# Nanobody design notes: deoxyuridine 5'-triphosphate nucleotidohydrolase

The target is deoxyuridine 5'-triphosphate nucleotidohydrolase (dUTPase), and the binder is a nanobody. Residues are numbered sequentially along each chain.

Target: MQVKFKKLNAAIGVTIPAPAYATPGAAGIDLAASIEGPLVVAPRDRAFVPTGLAVDIPDVNVVGLVFARSGLASKHGLTLANGVGVIDSDYKGEIICAVQNNSEVPYEIKPGDRIAQMVFMPCFQVNIAYTDELTPSDRAAGGFGSTGR

Starting nanobody, the first template: DVQLVESGGGLVQAGGSLRVSCAASGRTDGNYIMGWFRQAPGKEREFVAAILWNVGNTYYADSVKGRFTISRDSAKNTVYLQMNSLKPEDTAVYYCAADGRGSGPYYDDAAGYDYWGQGTQVTVSS

The two are predicted to dock like this:
Amino acid sequence: MQVKFKKLNAAIGVTIPAPAYATPGAAGIDLAASIEGPLVVAPRDRAFVPTGLAVDIPDVNVVGLVFARSGLASKHGLTLANGVGVIDSDYKGEIICAVQNNSEVPYEIKPGDRIAQMVFMPCFQVNIAYTDELTPSDRAAGGFGSTGR
Amino acid sequence: DVQLVESGGGLVQAGGSLRVSCAASGRTDGNYIMGWFRQAPGKEREFVAAILWNVGNTYYADSVKGRFTISRDSAKNTVYLQMNSLKPEDTAVYYCAADGRGSGPYYDDAAGYDYWGQGTQVTVSS
């Protein structure tokens, strides 16, 4: 499957790292901060950090998921305010990371810092139907019995 | 607690220019997405433009790209929409919107904005 990346900032691939899989087995692409100068995120605050990238996901059953980088989260408390960013297949705007500083100290994001990672995953749109009853299972909560069938 | 007041709407001839303003009051920590939306009679509210307050990056709907410019004045807590080369199709009520504290990264989605102004009418005569 091909996903087309649009560079929205001329600095991508010049002073800001272009997106790539770091190894043949890498699950995600690092996303770098596409900003003009350093951005300080105050303690317990958030910032919207543009990546300079937009994507063309050609299949409704594919989603881009944006995750925090484990080192930033564990060492500096720098996470994503929305937990996981969801890039819908019809979203053609710039990928913007809502970075959250969960620590008690300011964190400085510099141009080109890798602030998040993106993974492309299969997903399903389902037909929603409502029911008053669910299919019984052998796992049942005990108090309602098992089917024993 | 953010309050938004739009001004600068009016009647203008096609091909003309108009600048609308949105003054924000209340909390101003600078972590806003500020946006302009518009609604014509009988149509859904649509995205026009947005700005990331801290970094200054701007975004536009395809229908206005190259004609409209969003900008900000941090000292006045005010966002502007400069509208050039106006067309009759630009006739609408223009709403200023601000992201509060919980919205995601979709700057073009009205549901992501917590605070809204009352709107200012822009009418473009043919």

All structures and binding outcomes here are computer estimates drawn from predicted interfaces; nothing has been measured.

## CDR2 and CDR1: positions 59, 31 and 52

The first candidate carries the swap Y59W. In the template, binder Y59 sits in CDR2, where it hydrogen-bonds to target E94 and lies against E94 and I96. It therefore combines a polar contact with a greasy one. The swap keeps an aromatic ring but makes it larger and removes the tyrosine hydroxyl. This candidate ranks far worse, and the template stays as it is. The model finds no reliable placement for the variant, so its new contacts can't be read. Lost hydroxyl chemistry, extra bulk or both may be to blame.

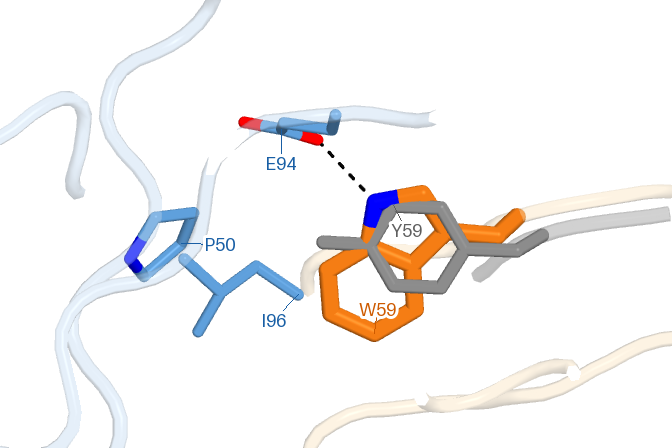
Close-up of Y59W, with the old side chain in gray, the new one in orange and target residues P50, E94 and I96 in blue. The close-ups each come from a single predicted structure, whose polar contacts are dashed; some don't hold up in repeat predictions, and the text doesn't count them.

The next candidate pairs N31S in CDR1 with L52R in CDR2. Binder N31 hydrogen-bonds to target D45 and to the backbone of R46, and also packs against R46. Binder L52 rests on a hydrophobic patch formed by target F48, P50 and I96. The pair is predicted to be strongly harmful, so the template is kept. Again no dependable pose emerges. A charged arginine is a poor match for that greasy patch, which may explain much of the damage, but the two swaps were never separated and N31S could contribute.

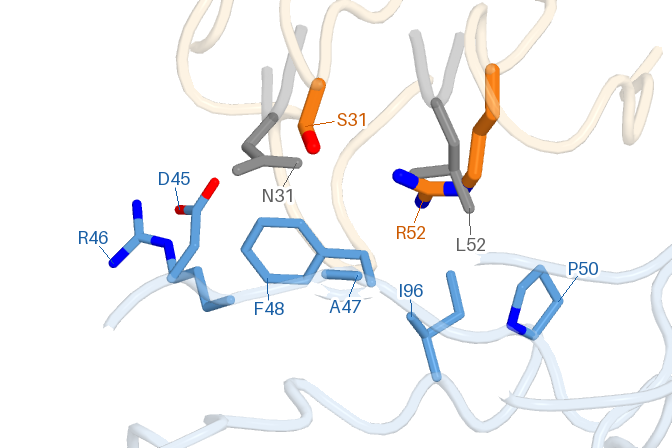
Close-up of N31S and L52R, with target residues D45, R46, A47, F48, P50 and I96 drawn.

The same two positions change again in N31E plus L52W. The template's contacts are as before: N31 near D45 and R46, L52 on F48, P50 and I96. This time position 52 stays hydrophobic but becomes much bulkier, while position 31 gains a negative charge. The candidate is expected to be a far weaker binder, and the template doesn't change. With no trustworthy pose, the reason has to be inferred: E31 would bring like charge towards target D45, and W52 may be too large for the space leucine fills. The result can't be divided between them.

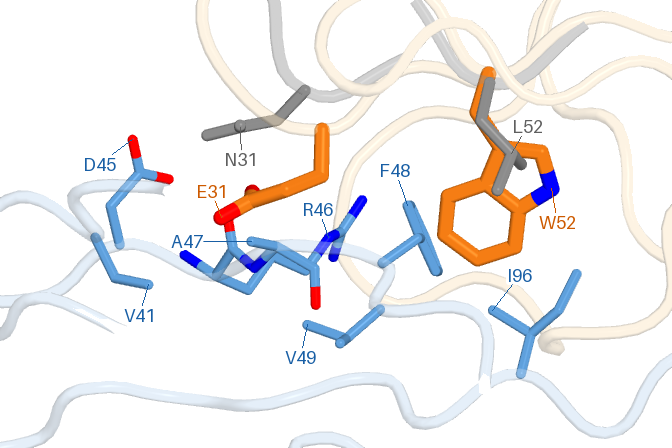
Close-up of L52W and N31E, laid onto the earlier design's pose, with target residues D45, R46, A47, F48 and I96 among those drawn.

## CDR1 and CDR3: positions 32 and 104

This candidate combines Y32L in CDR1 with G104S in CDR3. In the template, Y32 has no steady contact with the target, and G104 only grazes target F48. Together the swaps rank far better, and the pair is carried into the new template. Yet the swapped residues show little direct change: L32 still lacks a steady contact, and S104 merely skims F48. The differences lie nearby in CDR3, where S103 now packs against target A81 and P105 against A98, while D99 loses its salt bridge with R46. A shift in how CDR3 settles could be responsible, but the contacts don't settle the matter, nor do they show which swap matters more.

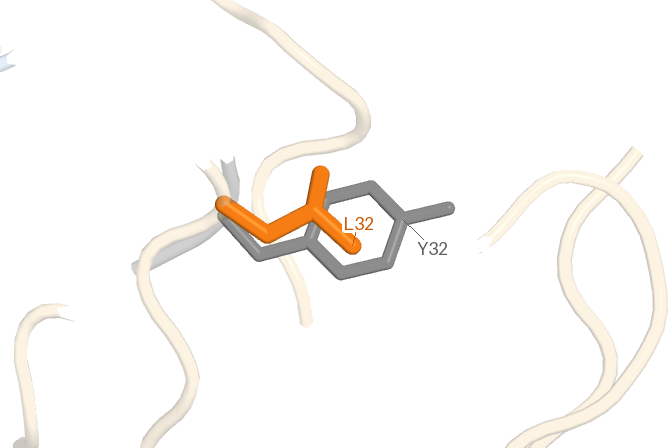
Close-up of Y32L, where no target residue is close enough to be drawn.

## CDR2 tip: position 54

Next comes N54L. Binder N54 lies near the tip of CDR2 and makes only slight contact with target L39. Leucine is similar in size but has no polar group. The candidate ranks worse, so N54 remains in the template. L54 does pack against L39, which looks favorable in isolation, but P105 in CDR3 loses its contact with A98. One greasy contact gained at the loop tip apparently doesn't make up for what changes elsewhere.

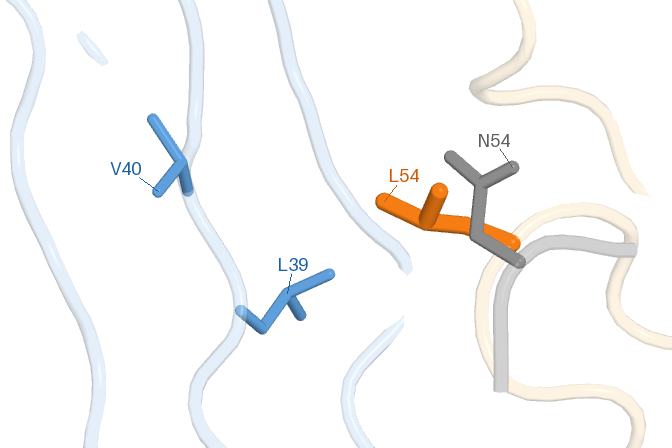
Close-up of N54L, with target residues L39 and V40 drawn.

The same position is then changed by N54Q, starting from the same light touch on L39. Glutamine keeps asparagine's amide and adds length. This swap is expected to enhance affinity, and Q54 enters the template. Its side chain hydrogen-bonds to the backbone of target R46 and packs against A47. The likely benefit is reach: the longer side chain brings its amide to a polar partner that N54 didn't engage.

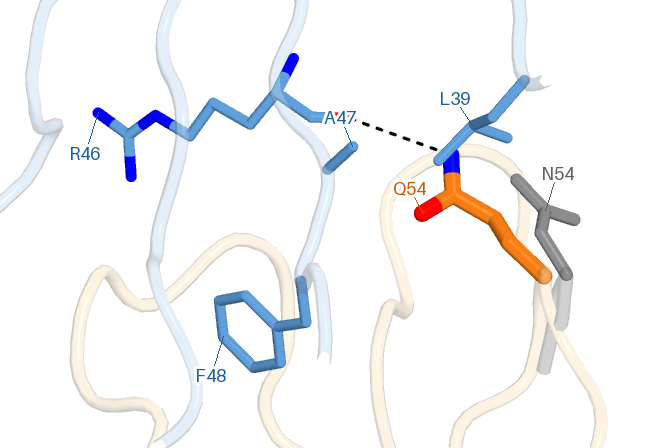
Close-up of N54Q, with target residues L39, R46, A47 and F48 drawn.

## CDR1 and CDR2: positions 32 and 57

L32I and N57P are tried together. In the current template, L32 does have a clear role, packing against target R46, A47 and F48. N57, in CDR2, makes light contact with P50 and E94. The two swaps are predicted to be very harmful together, and neither is kept. I32 now only brushes F48, and P57 only brushes P50. Q54 also loses its hydrogen bond to the R46 backbone and its packing on A47, and S103 leaves A81. New contacts do appear: R27 forms a salt bridge with D45, while N31 packs on A47 and hydrogen-bonds to the F48 backbone. They evidently don't compensate. Isoleucine's different shape may fit less well than leucine's, though N57P could equally have disturbed the loop.

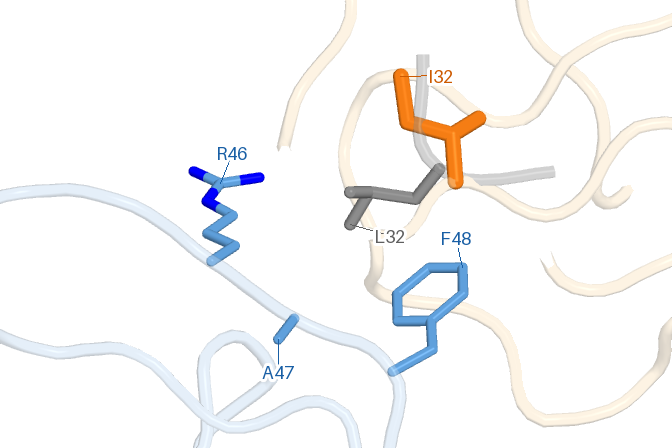
Close-up of L32I, with target residues R46, A47 and F48 drawn.

## CDR3 and CDR2: positions 106 and 53

In CDR3, Y106H replaces a tyrosine whose side chain hydrogen-bonds to the backbone of target V86 and whose ring packs against Y91. The swap is predicted to be essentially harmless, ranking about level with the template, which keeps Y106. H106 retains both contacts. Histidine is also aromatic and able to hydrogen-bond, which plausibly explains why so little changes.

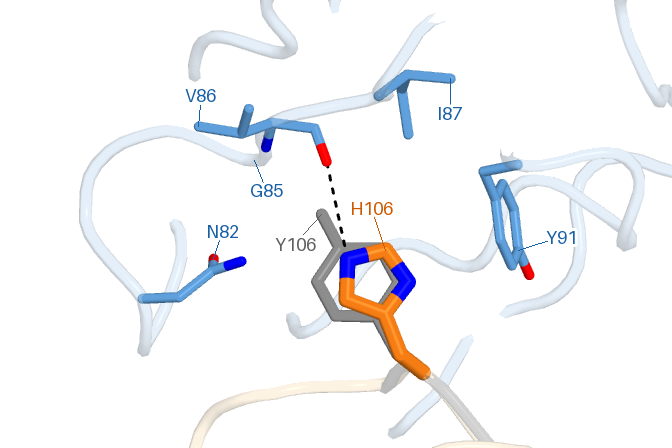
Close-up of Y106H, with target residues N82, G85, V86, I87 and Y91 drawn.

W53T is a swap at a CDR2 position where the template's tryptophan makes no steady contact with the target. The candidate ranks better, and T53 joins the template. Threonine makes no steady contact either, and the only listed difference is that S103 no longer packs against target N82. The contacts therefore leave the gain unexplained. What can be said is that the large aromatic side chain isn't needed here.

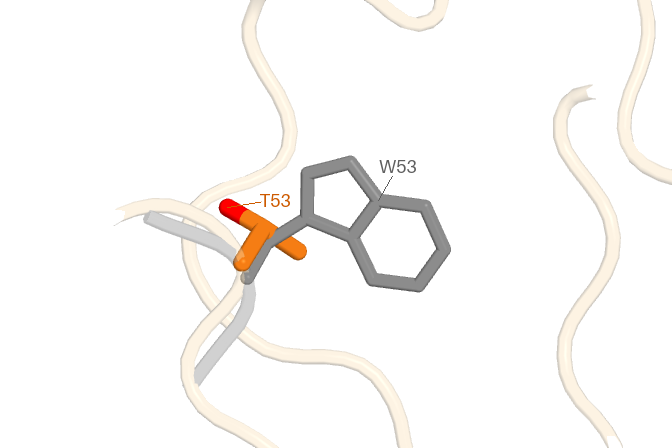
Close-up of W53T, where no target residue is close enough to be drawn.

## CDR1 and CDR3: positions 33, 105 and 108

I33M and P105H are combined in the next candidate. Binder I33, in CDR1, packs against target F48. P105, in CDR3, covers a hydrophobic surface made by F48, I96 and A98. The pair is expected to reduce affinity severely, and the template stands. M33 keeps its contact with F48, whereas H105 gives up all three hydrophobic partners and instead hydrogen-bonds to and packs against N82. Replacing greasy contacts with a polar one is a reasonable suspect, but I33M was not tested alone.

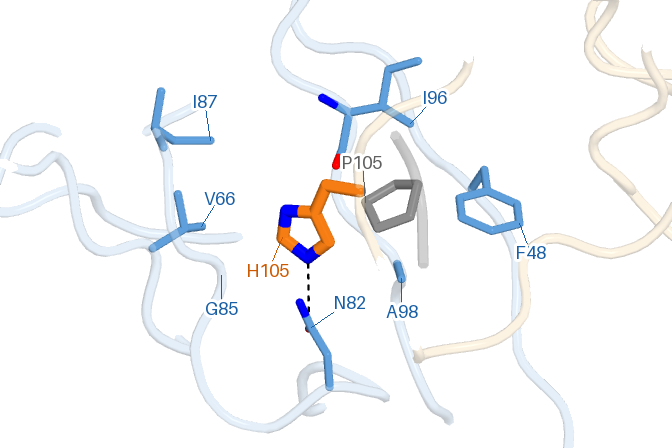
Close-up of P105H, with target residues F48, N82, I96 and A98 among those drawn.

D108E lengthens an acidic CDR3 side chain that only grazes target Y91. The candidate ranks about the same, and D108 stays in the template. E108 has no steady contact with the target, while S103 packs against N82. The charge is preserved and the original contact was slight, so a small effect is unsurprising.

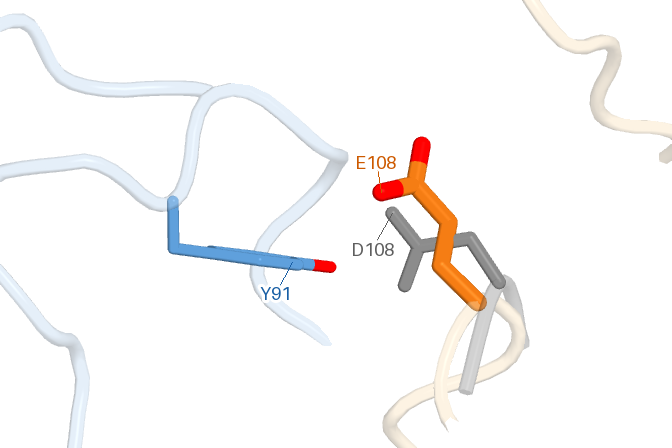
Close-up of D108E, with target residue Y91 drawn.

## CDR2 and CDR3: positions 59, 104 and 54

Position 59 returns in Y59E, now joined by S104Y. Y59 still hydrogen-bonds to E94 and packs against E94 and I96, while S104 lightly touches F48. The combination is predicted to be a far weaker binder and is dropped. E59 only skims G93, and Y104 touches F48 no more firmly than serine did. Y106 gains packing on I87, without rescuing the design. Glutamate would put a negative charge near target E94 and lacks tyrosine's ring, a likely problem, although S104Y may share the blame.

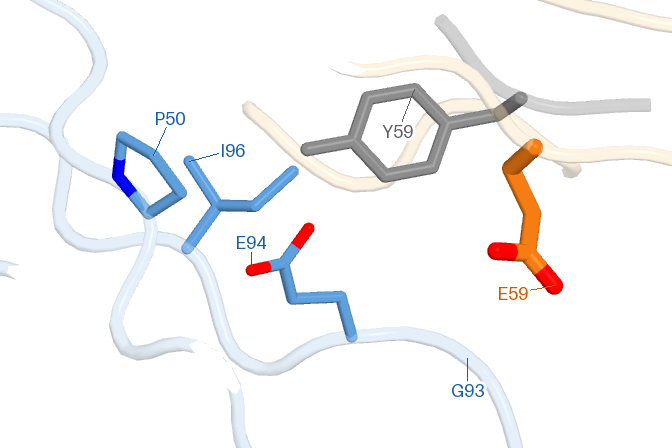
Close-up of Y59E, with target residues P50, G93, E94 and I96 drawn.

Q54N shortens the CDR2 side chain by one carbon. In the template, Q54 hydrogen-bonds to the backbone of both R46 and F48 and packs against A47. The shorter residue ranks worse, so Q54 is retained. N54 merely grazes L39, A47 and F48, and L52 loses its packing on I96. Both residues carry an amide, so length is the probable difference, in line with the earlier N54Q result.

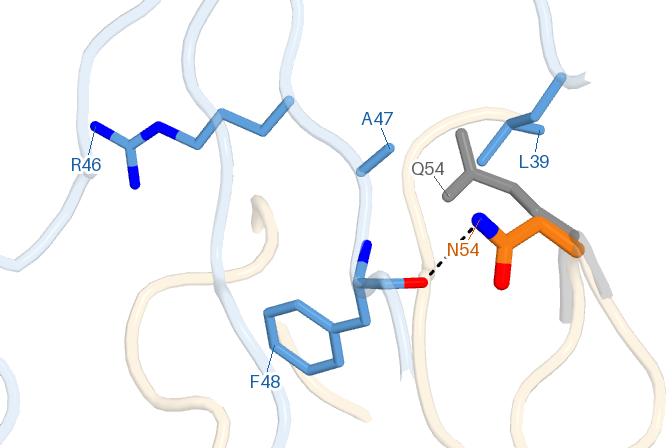
Close-up of Q54N, with target residues L39, R46, A47 and F48 drawn.

## CDR3: positions 102 and 108

G102L puts a bulky hydrophobic side chain where the template's glycine lightly touches target R46, F48 and A81. It is expected to be a weaker binder, and G102 is kept. L102 grazes only R46, even though Y106 gains packing on I87 and Y107 on G93. The added bulk may sit awkwardly against the target, but the mixed contacts don't prove it.

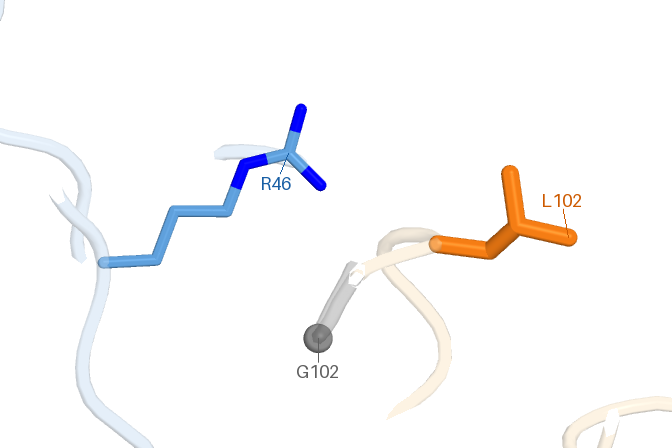
Close-up of G102L, with the old binder laid onto the new pose and target residue R46 drawn.

D108S removes the acidic charge from the residue that grazes Y91. The outcome is about even with the template, and D108 remains. S108 makes no steady contact. Together with D108E, this suggests that neither the charge nor the slight touch on Y91 matters much to the prediction.

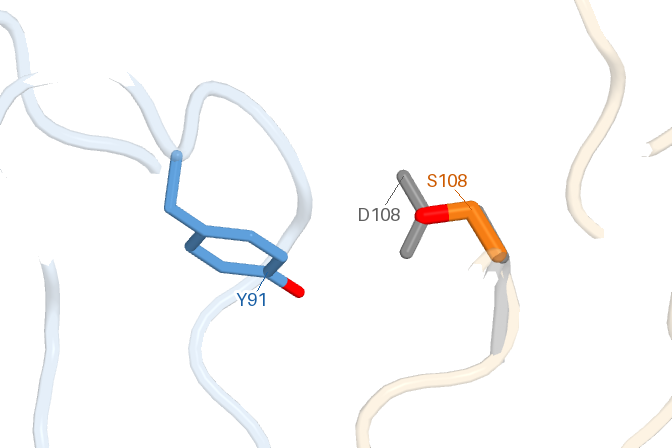
Close-up of D108S, with target residue Y91 drawn.

## The final design

The best design is the template carrying Y32L, G104S, N54Q and W53T. It ranks far better than the starting nanobody, and its predicted interface is confident.

Final nanobody: DVQLVESGGGLVQAGGSLRVSCAASGRTDGNLIMGWFRQAPGKEREFVAAILTQVGNTYYADSVKGRFTISRDSAKNTVYLQMNSLKPEDTAVYYCAADGRGSSPYYDDAAGYDYWGQGTQVTVSS

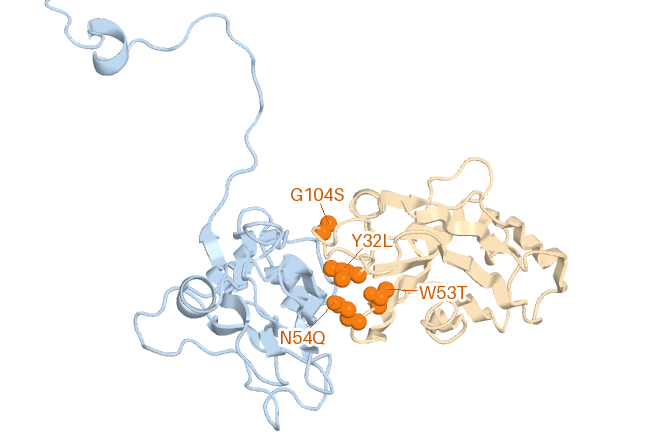
The whole final complex, with the target in pale blue, the binder in pale orange and the side chains that differ from the start shown as orange spheres.

## What this target wants from a binder

The predictions favor a greasy center with well-placed polar contacts around it. Target F48, P50, I96 and A98 form the hydrophobic surface, met by binder L52, I33 and P105. Medium-sized hydrophobic side chains appear to suit it. Arginine or tryptophan at 52 and histidine at 105 all appear in much worse candidates, though always beside a second swap.

Position 59 favors tyrosine, which pairs with E94 while packing on I96. Tryptophan fails there by itself, and glutamate fares badly in a pair. Position 54 gives the clearest lesson: glutamine is preferred to both asparagine and leucine, consistent with a need for an amide that is long enough to reach the target's backbone at R46 and F48.

At position 32, leucine is favored within the tested combinations, packing near R46, A47 and F48 in the final model. Position 106 accepts tyrosine or histidine, both aromatic and capable of hydrogen bonding. Position 102 favors glycine over leucine, position 53 favors threonine over tryptophan for reasons the contacts don't reveal, and position 108 is tolerant.

The predictions advise against placing charge in the greasy patch, adding acid near D45 or E94, or trading hydrophobic cover for a stray polar contact. They also caution that a new contact isn't a gain in itself: several lower-ranked candidates made new ones while losing others.